# Reading a Nanobody Interface on the Chaperone Modulatory Protein CbpM

The target is the chaperone modulatory protein CbpM from Pseudomonadota, and the binder is a nanobody. Residues are numbered sequentially along each chain as shown.

Target sequence: MKIELTEVLWIDQYQELSLADLAKLSGLSETELSELVDCDAIVPVNTNSAEWIFDAGCLVMAKTACRLRNDFELDTQGLSVALTLITQIHDLETQLHDLRAQLSGRIF

Starting nanobody: QVQLQESGGGLVAAGGSLRLSCAASGNTDSIGPMGWYRQAPGKERELVASIARLGFPNYADSVKGRFTISRDNAKNTVYLAMASLKPEDTAVYYCAATSIPWLVLNYLEEEDVSYWGQGTQVTVSS

The structures and the effects described here are all computed, the effects being judged from the predicted binding interface; none has been measured.

## The tip of CDR2

The first variant carries three mutations, F56Y and P57A in CDR2 and N106E in CDR3. In the starting design, the binder's Phe56 rests its ring against Thr64 and Ile86, which lie on two different helices of the target. Pro57 and Asn106 have no steady contact with the target. Predicted binding is reduced, and the starting design stays the working design. The model finds no reliable placement for the altered nanobody, so no new contacts can be read. One possible factor is the hydroxyl that tyrosine adds to a ring lying partly against greasy Ile86, but the three mutations cannot be separated.

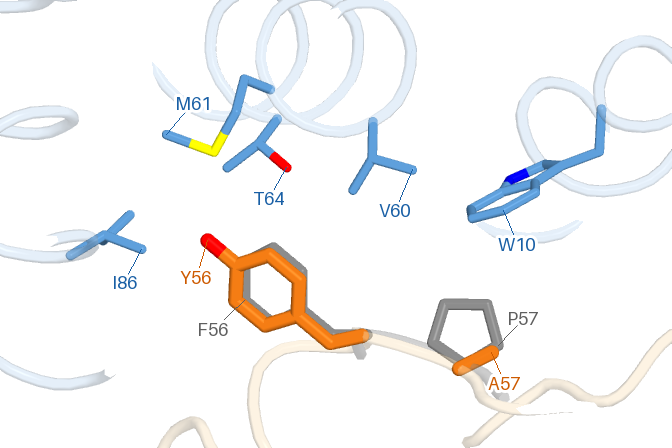
F56Y and P57A, with the old side chains in gray, the new ones in orange and target residues including Met61, Thr64 and Ile86 in blue, laid onto the earlier pose. Here and below, any dashes link polar atoms that lie close in one sampled model; the text goes by what most predictions agree on, which may be fewer bonds.

## The centre of CDR3

The next variant changes one residue, V104H. Val104 sits in the middle of CDR3, where its side chain packs on Ile86, Ile89 and His90 of the target's long helix while its backbone hydrogen-bonds to Glu93. The mutation is predicted to be highly damaging, and Val104 is kept. No dependable pose emerges. Histidine is larger and more polar than valine, so it probably suits this partly greasy site less well.

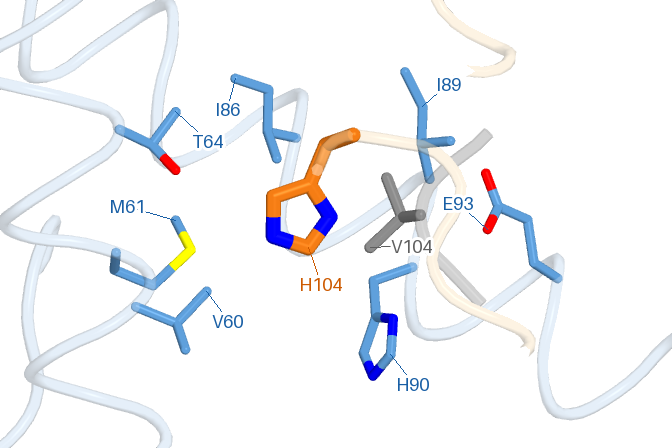
V104H, drawn with the target's Ile86, Ile89, His90 and Glu93.

W102F, L103G and E109R come together in the following variant. Trp102 covers a broad patch of the helix, touching Glu93, Leu96, His97 and Arg100. Leu103 contributes a backbone hydrogen bond to Glu93, and Glu109 only grazes His97. The combination is predicted to bind far worse, so the working design does not change. Its position on the target is left unresolved. Phenylalanine has a smaller surface than tryptophan, and glycine removes a side chain altogether; either may matter, but the test does not say which.

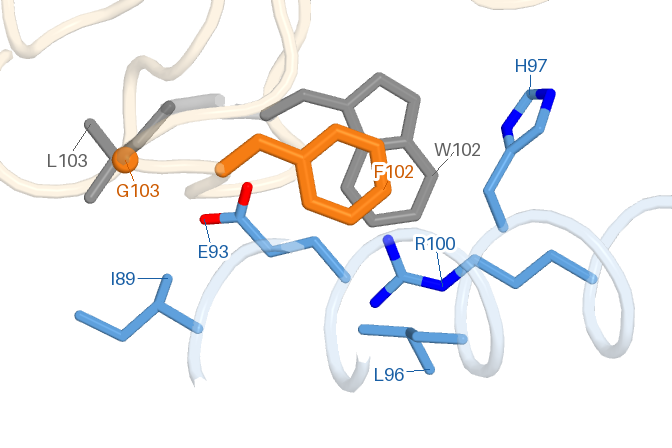
W102F and L103G, beside the target's Ile89, Glu93, Leu96, His97 and Arg100.

Another variant combines L103F, L105I and E109Y. Leu103 and Leu105 both hydrogen-bond to Glu93 through their backbones, and the side chain of Leu105 also packs on Glu93 and His97. Glu109 is again at the margin, near His97. These mutations are predicted to diminish binding severely, and none is carried forward. With no trustworthy pose to inspect, the contacts do not explain the loss. The bulk of the new rings at 103 and 109 is one candidate.

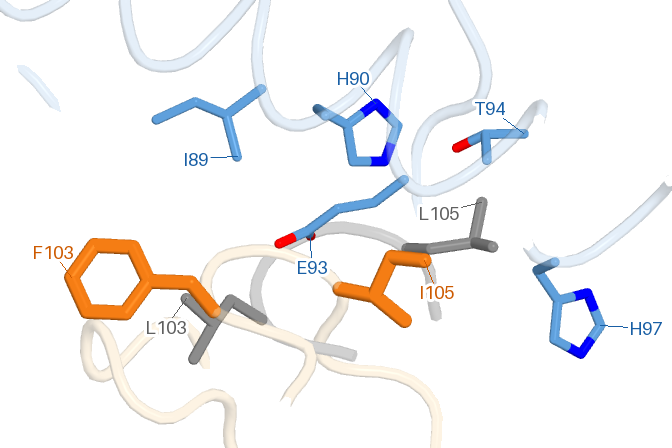
L103F and L105I, facing the target's Ile89, His90, Glu93, Thr94 and His97.

P57I, L103Y and Y107S are then tried on the same working design. Pro57 still lacks a steady partner, Leu103 makes its backbone hydrogen bond to Glu93, and Tyr107 packs its ring on His97. Predicted binding is sharply reduced, and all three original residues stay. The modelled complex is too uncertain to show replacement contacts. Serine is too small to cover His97 as tyrosine does, which may be part of the cost, though the other two mutations could contribute just as much.

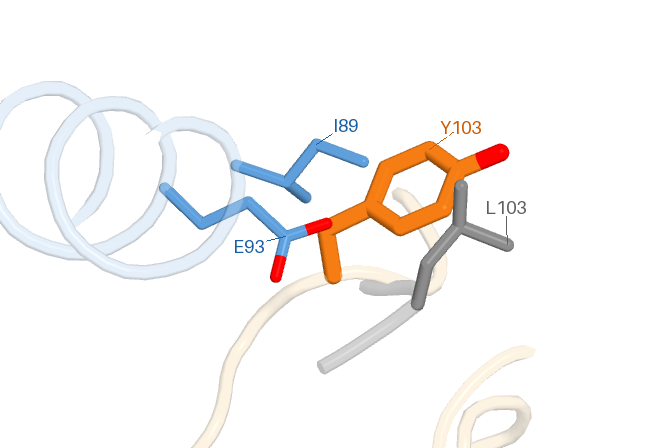
L103Y, laid onto the earlier pose beside the target's Ile89 and Glu93.

V104T returns to the centre of the loop, again as a single mutation. The valine it replaces packs on Ile86, Ile89 and His90, with its backbone bonded to Glu93. The change is predicted to be advantageous, and Thr104 enters the working design. Its side chain hydrogen-bonds to His90 and Glu93 and still packs on His90, while the backbone bond to Glu93 remains. The pose shifts: Leu54 now packs on Ile86, Phe56 on Met61 and Leu103 on Ile89, while Ile100 loses its packing on Arg100. Threonine is close to valine in size but carries a hydroxyl, so the likely benefit is added polar contact without much added bulk.

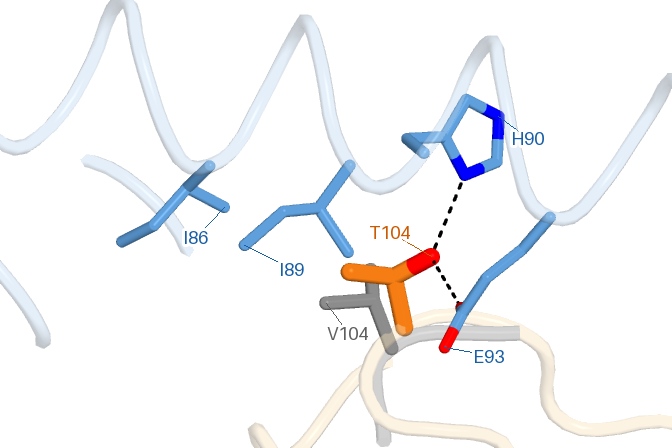
V104T, with the target's Ile86, Ile89, His90 and Glu93.

## Where CDR2 and CDR3 meet the helices

L54Y, F56L and L105I test both loops at once. In the new working design, Leu54 packs on Ile86, and Phe56 lies over Gly57, Val60 and Met61. Leu105 keeps its backbone bond to Glu93 and its packing on Glu93 and His97. The variant is predicted to bind far worse, and the working design stands. No settled pose is available. Leucine at 56 offers less surface than the phenylalanine ring, a plausible weakness, but the separate effects remain unknown.

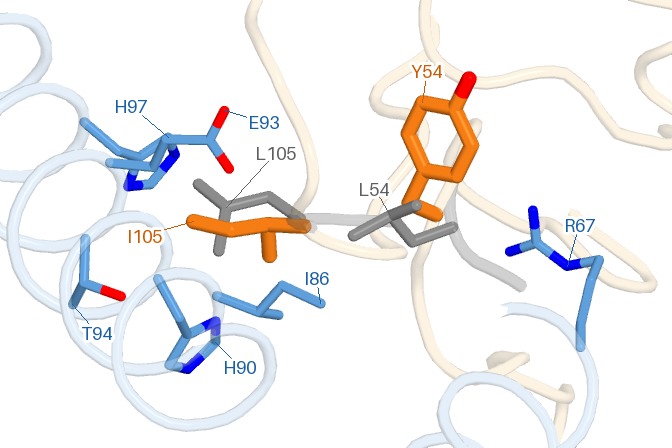
L54Y and L105I, laid onto the earlier pose near the target's Arg67, Ile86, Glu93 and His97.

The next combination is G55F, P101K and T104Y. Gly55 lightly touches Val60, Pro101 lightly touches Glu93, and Thr104 provides the side-chain hydrogen bonds to His90 and Glu93. Predicted binding falls steeply, so all three mutations are dropped. Here the contacts can be read: Phe55 packs on Arg67, Lys101 stays at the fringe of Glu93, and Tyr104 packs on Ile86 and His90. Tyr104 retains the backbone bond to Glu93 but loses both side-chain hydrogen bonds, and Phe56 no longer packs on Met61. The larger side chains at 55 and 104 may force this rearrangement.

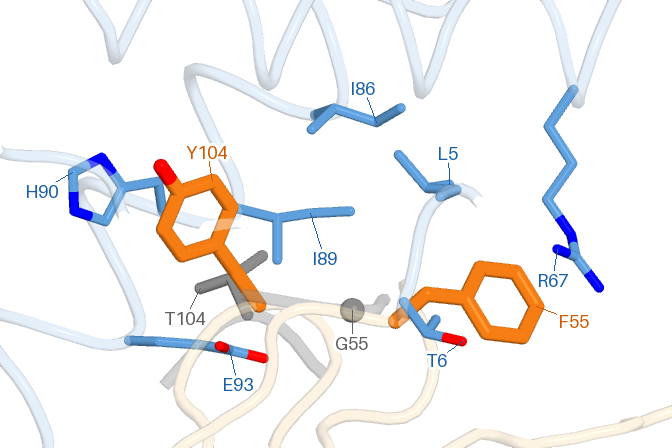
G55F and T104Y, with the target's Arg67, Ile86, His90 and Glu93.

## The leucines of CDR3

I100S, L103M and L105K come next. Ile100 only skims Arg100, Leu103 packs on Ile89 and holds its backbone bond to Glu93, and Leu105 packs on Glu93 and His97 with a backbone bond of its own. The set is predicted to be strongly damaging, and the working design keeps its original residues. The prediction gives no firm arrangement. Lysine might have been expected to pair with Glu93, yet its charge does not rescue the combination; the contacts offer no explanation.

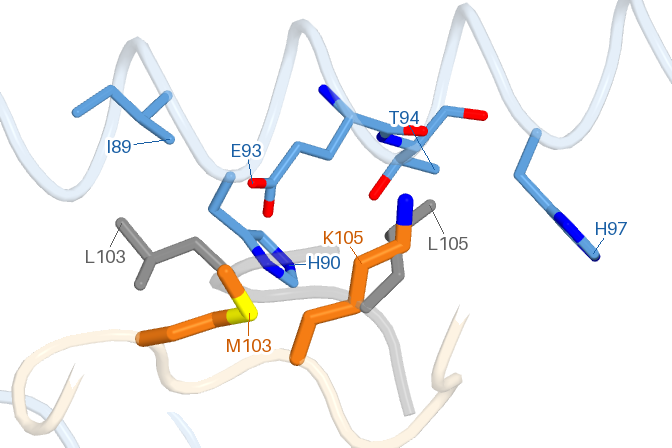
L103M and L105K, facing the target's Ile89, His90, Glu93 and His97.

## The charged end of CDR3

W102L, T104E and D112W join the central positions to the end of the loop. Trp102 packs on Glu93, Leu96 and His97, Thr104 hydrogen-bonds to His90 and Glu93, and Asp112 forms a salt bridge with Arg100. Predicted binding is greatly reduced, leaving the working design as it was. How the variant would sit is unclear. Glutamate at 104 would bring a negative charge towards the target's own Glu93, a likely source of repulsion, though the loss of the ring at 102 or the acid at 112 may also count.

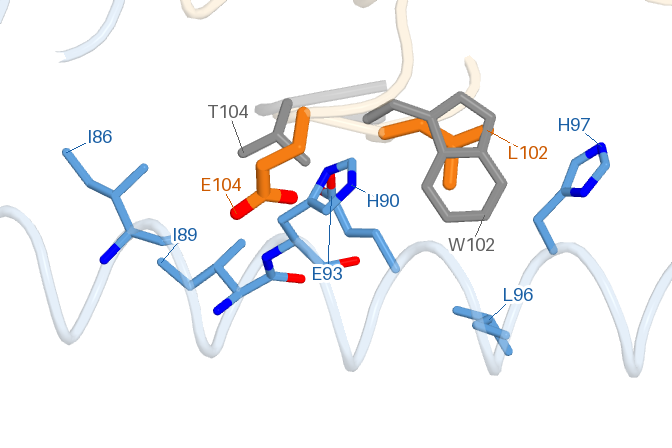
W102L and T104E, laid onto the earlier pose beside the target's His90, Glu93, Leu96 and His97.

G55P, E111L and D112G form another variant. Gly55 lies lightly against Val60, while Glu111 and Asp112 make salt bridges with Arg106 and Arg100 respectively. It is predicted to bind much worse, and the three original residues remain. No pose can be relied on. Both acidic side chains that face arginines are gone, which may weaken the charge match, but the proline in CDR2 is an equally untested suspect.

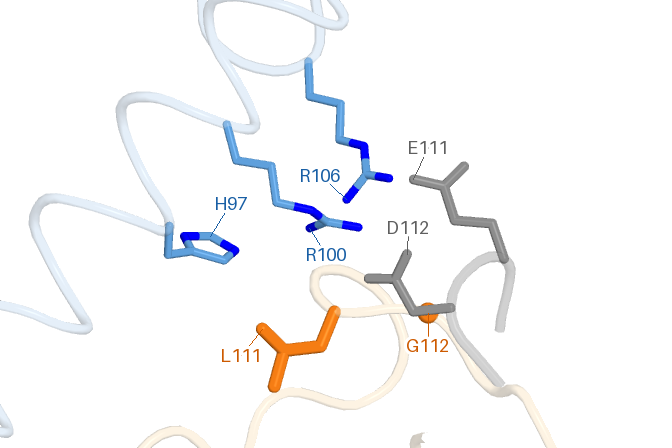
E111L and D112G, laid onto the earlier pose with the target's His97, Arg100 and Arg106.

## The aromatic of CDR3 and its neighbours

W102Y is combined with E109D and E111G. Before the change, Trp102 packs on Glu93, Leu96 and His97, Glu109 barely reaches His97, and Glu111 holds its salt bridge with Arg106. The combination is predicted to boost binding, and all three mutations are carried forward. The pose shifts. Tyr102 packs on Glu93 and His97 and hydrogen-bonds to His97, Asp109 still grazes His97, and Gly111 has no steady contact. Tyrosine keeps an aromatic ring and adds a polar group, a plausible gain, but the shares of the three mutations are unknown. The salt bridge with Arg106 is evidently dispensable in this combination.

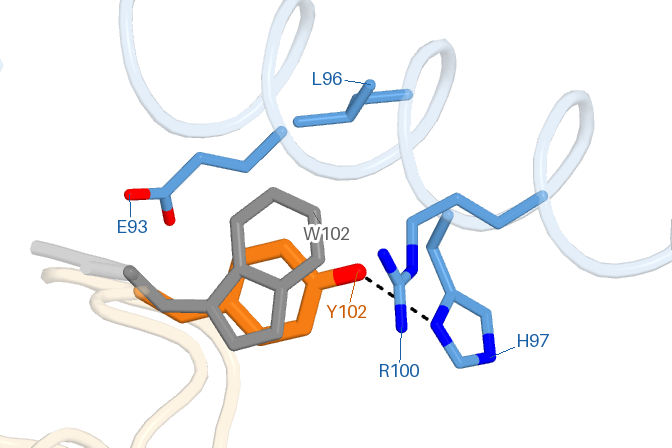
W102Y, beside the target's Glu93, Leu96, His97 and Arg100.

L105S, Y107H and D109T now alter the side of CDR3 near His97. Leu105 packs on Glu93 and His97, Tyr107 packs on His97, and Asp109 touches it lightly. Predicted binding is reduced, and the working design is retained. Ser105 keeps the backbone bond to Glu93 but loses the packing; His107 still packs on His97, and Thr109 barely meets it. Elsewhere, Tyr102 gains packing on Leu96 but loses its hydrogen bond to His97, and Asp112 pairs with Arg100. The small, polar serine probably gives up useful contact surface.

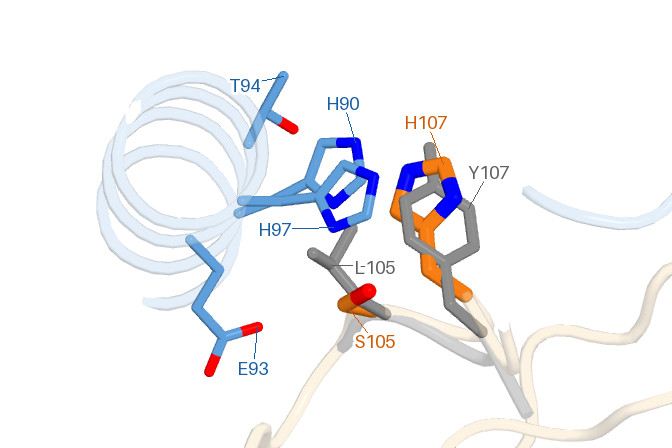
L105S and Y107H, facing the target's His90, Glu93, Thr94 and His97.

Y59I, Y107V and D112E span CDR2 and CDR3. In the working design, Tyr59 and Asp112 have no steady target contact, while Tyr107 packs on His97. Predicted binding is improved, and the three mutations are kept. Ile59 skims Gln13, Val107 still packs on His97, and Glu112 hydrogen-bonds to His97. The pose also moves so that framework residues Arg19 and Lys64 pack on Trp10 and Tyr14, and Pro57 on Gln13, although Tyr102 loses its hydrogen bond to His97. Glutamate's longer side chain may help it reach His97; the improvement itself belongs to the whole set.

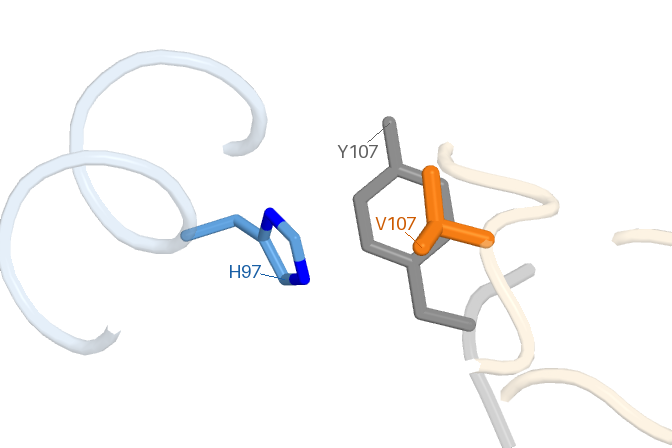
Y107V, with the target's His97.

Y102K tests the aromatic position alone. Tyr102 packs on Glu93, Leu96 and His97. The mutation is predicted to be severely damaging, so Tyr102 stays. Lys102 packs only on Glu93, and its positive charge lies close to that of Arg100. Losing the ring's contacts while placing two like charges near each other is a likely explanation.

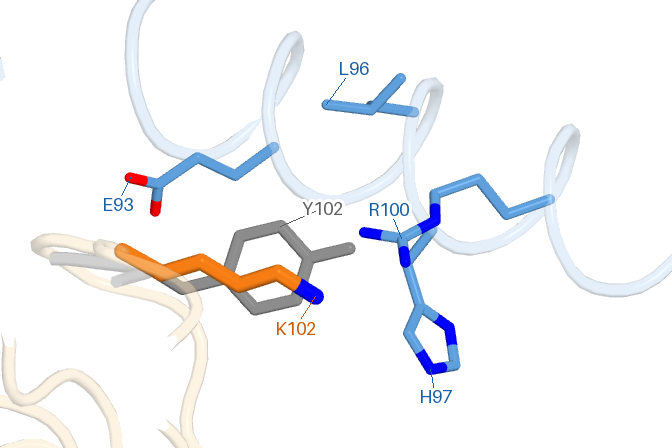
Y102K, beside the target's Glu93, Leu96, His97 and Arg100.

G55D, I59W and Y102W are made together. Gly55 lightly touches Leu5 and Val60, Ile59 brushes Gln13, and Tyr102 packs on Glu93, Leu96 and His97. The variant is predicted to bind far worse, and the working design is unchanged. Its pose is not resolved. The added bulk at all three positions may be hard to accommodate, but the test cannot single out the return to tryptophan at 102.

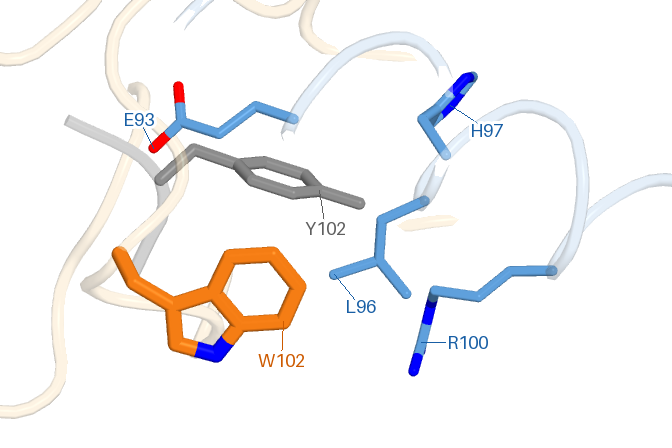
Y102W, laid onto the earlier pose with the target's Glu93, Leu96, His97 and Arg100.

## The whole interface

The best design overall is the one that carries V104T, W102Y, E109D, E111G, Y59I, Y107V and D112E. It is predicted to bind far better than the starting design.

Best design: QVQLQESGGGLVAAGGSLRLSCAASGNTDSIGPMGWYRQAPGKERELVASIARLGFPNIADSVKGRFTISRDNAKNTVYLAMASLKPEDTAVYYCAATSIPYLTLNVLDEGEVSYWGQGTQVTVSS

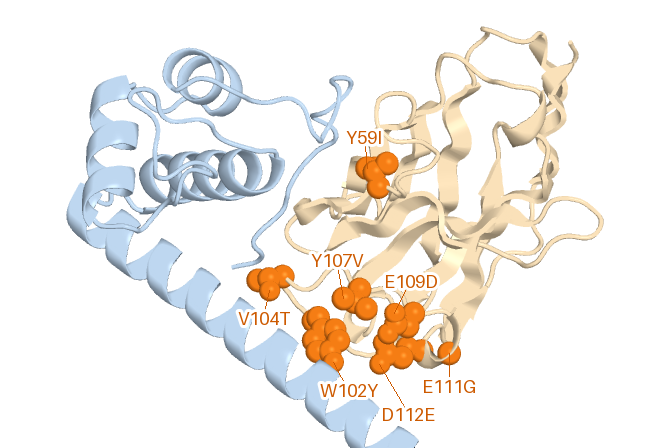
The whole complex, with the target in pale blue, the binder in pale orange and the side chains that differ from the start as orange spheres.

## What this target wants from a binder

The predictions favor a CDR3 that lies along the target's helix from Ile86 to Arg100. Position 104 gives the clearest lesson: a small side chain with a hydroxyl, threonine, improves on valine, while histidine alone is damaging. Tyrosine and glutamate also fail there, though only in combinations. Position 102 favors an aromatic ring over Glu93, Leu96 and His97. Tyrosine is part of a successful set and lysine alone is damaging, but aromaticity is not sufficient, since sets with phenylalanine or a return to tryptophan do poorly.

Leucine is the safest choice at 103 and 105, where backbone bonds to Glu93 accompany packing on Ile89 and on His97. Every replacement tried at either position belongs to a losing set, so the individual costs remain open. Around His97, valine at 107 and acids at 109 and 112 occur in the best design; the acids both hydrogen-bond to that histidine.

In CDR2, the predictions favor keeping Leu54 against Ile3 and Ile86, and Phe56 over Gly57, Val60 and Met61. Gly55 is best left small, since sets with phenylalanine, proline or aspartate there all lose. Pro57 and Ile59 lie near Gln13, and the framework adds contacts around Trp10. The main things to avoid are a positive charge at 102 near Arg100 and, more tentatively, a negative charge at 104 near Glu93 or extra bulk where the loops lie close to the helices.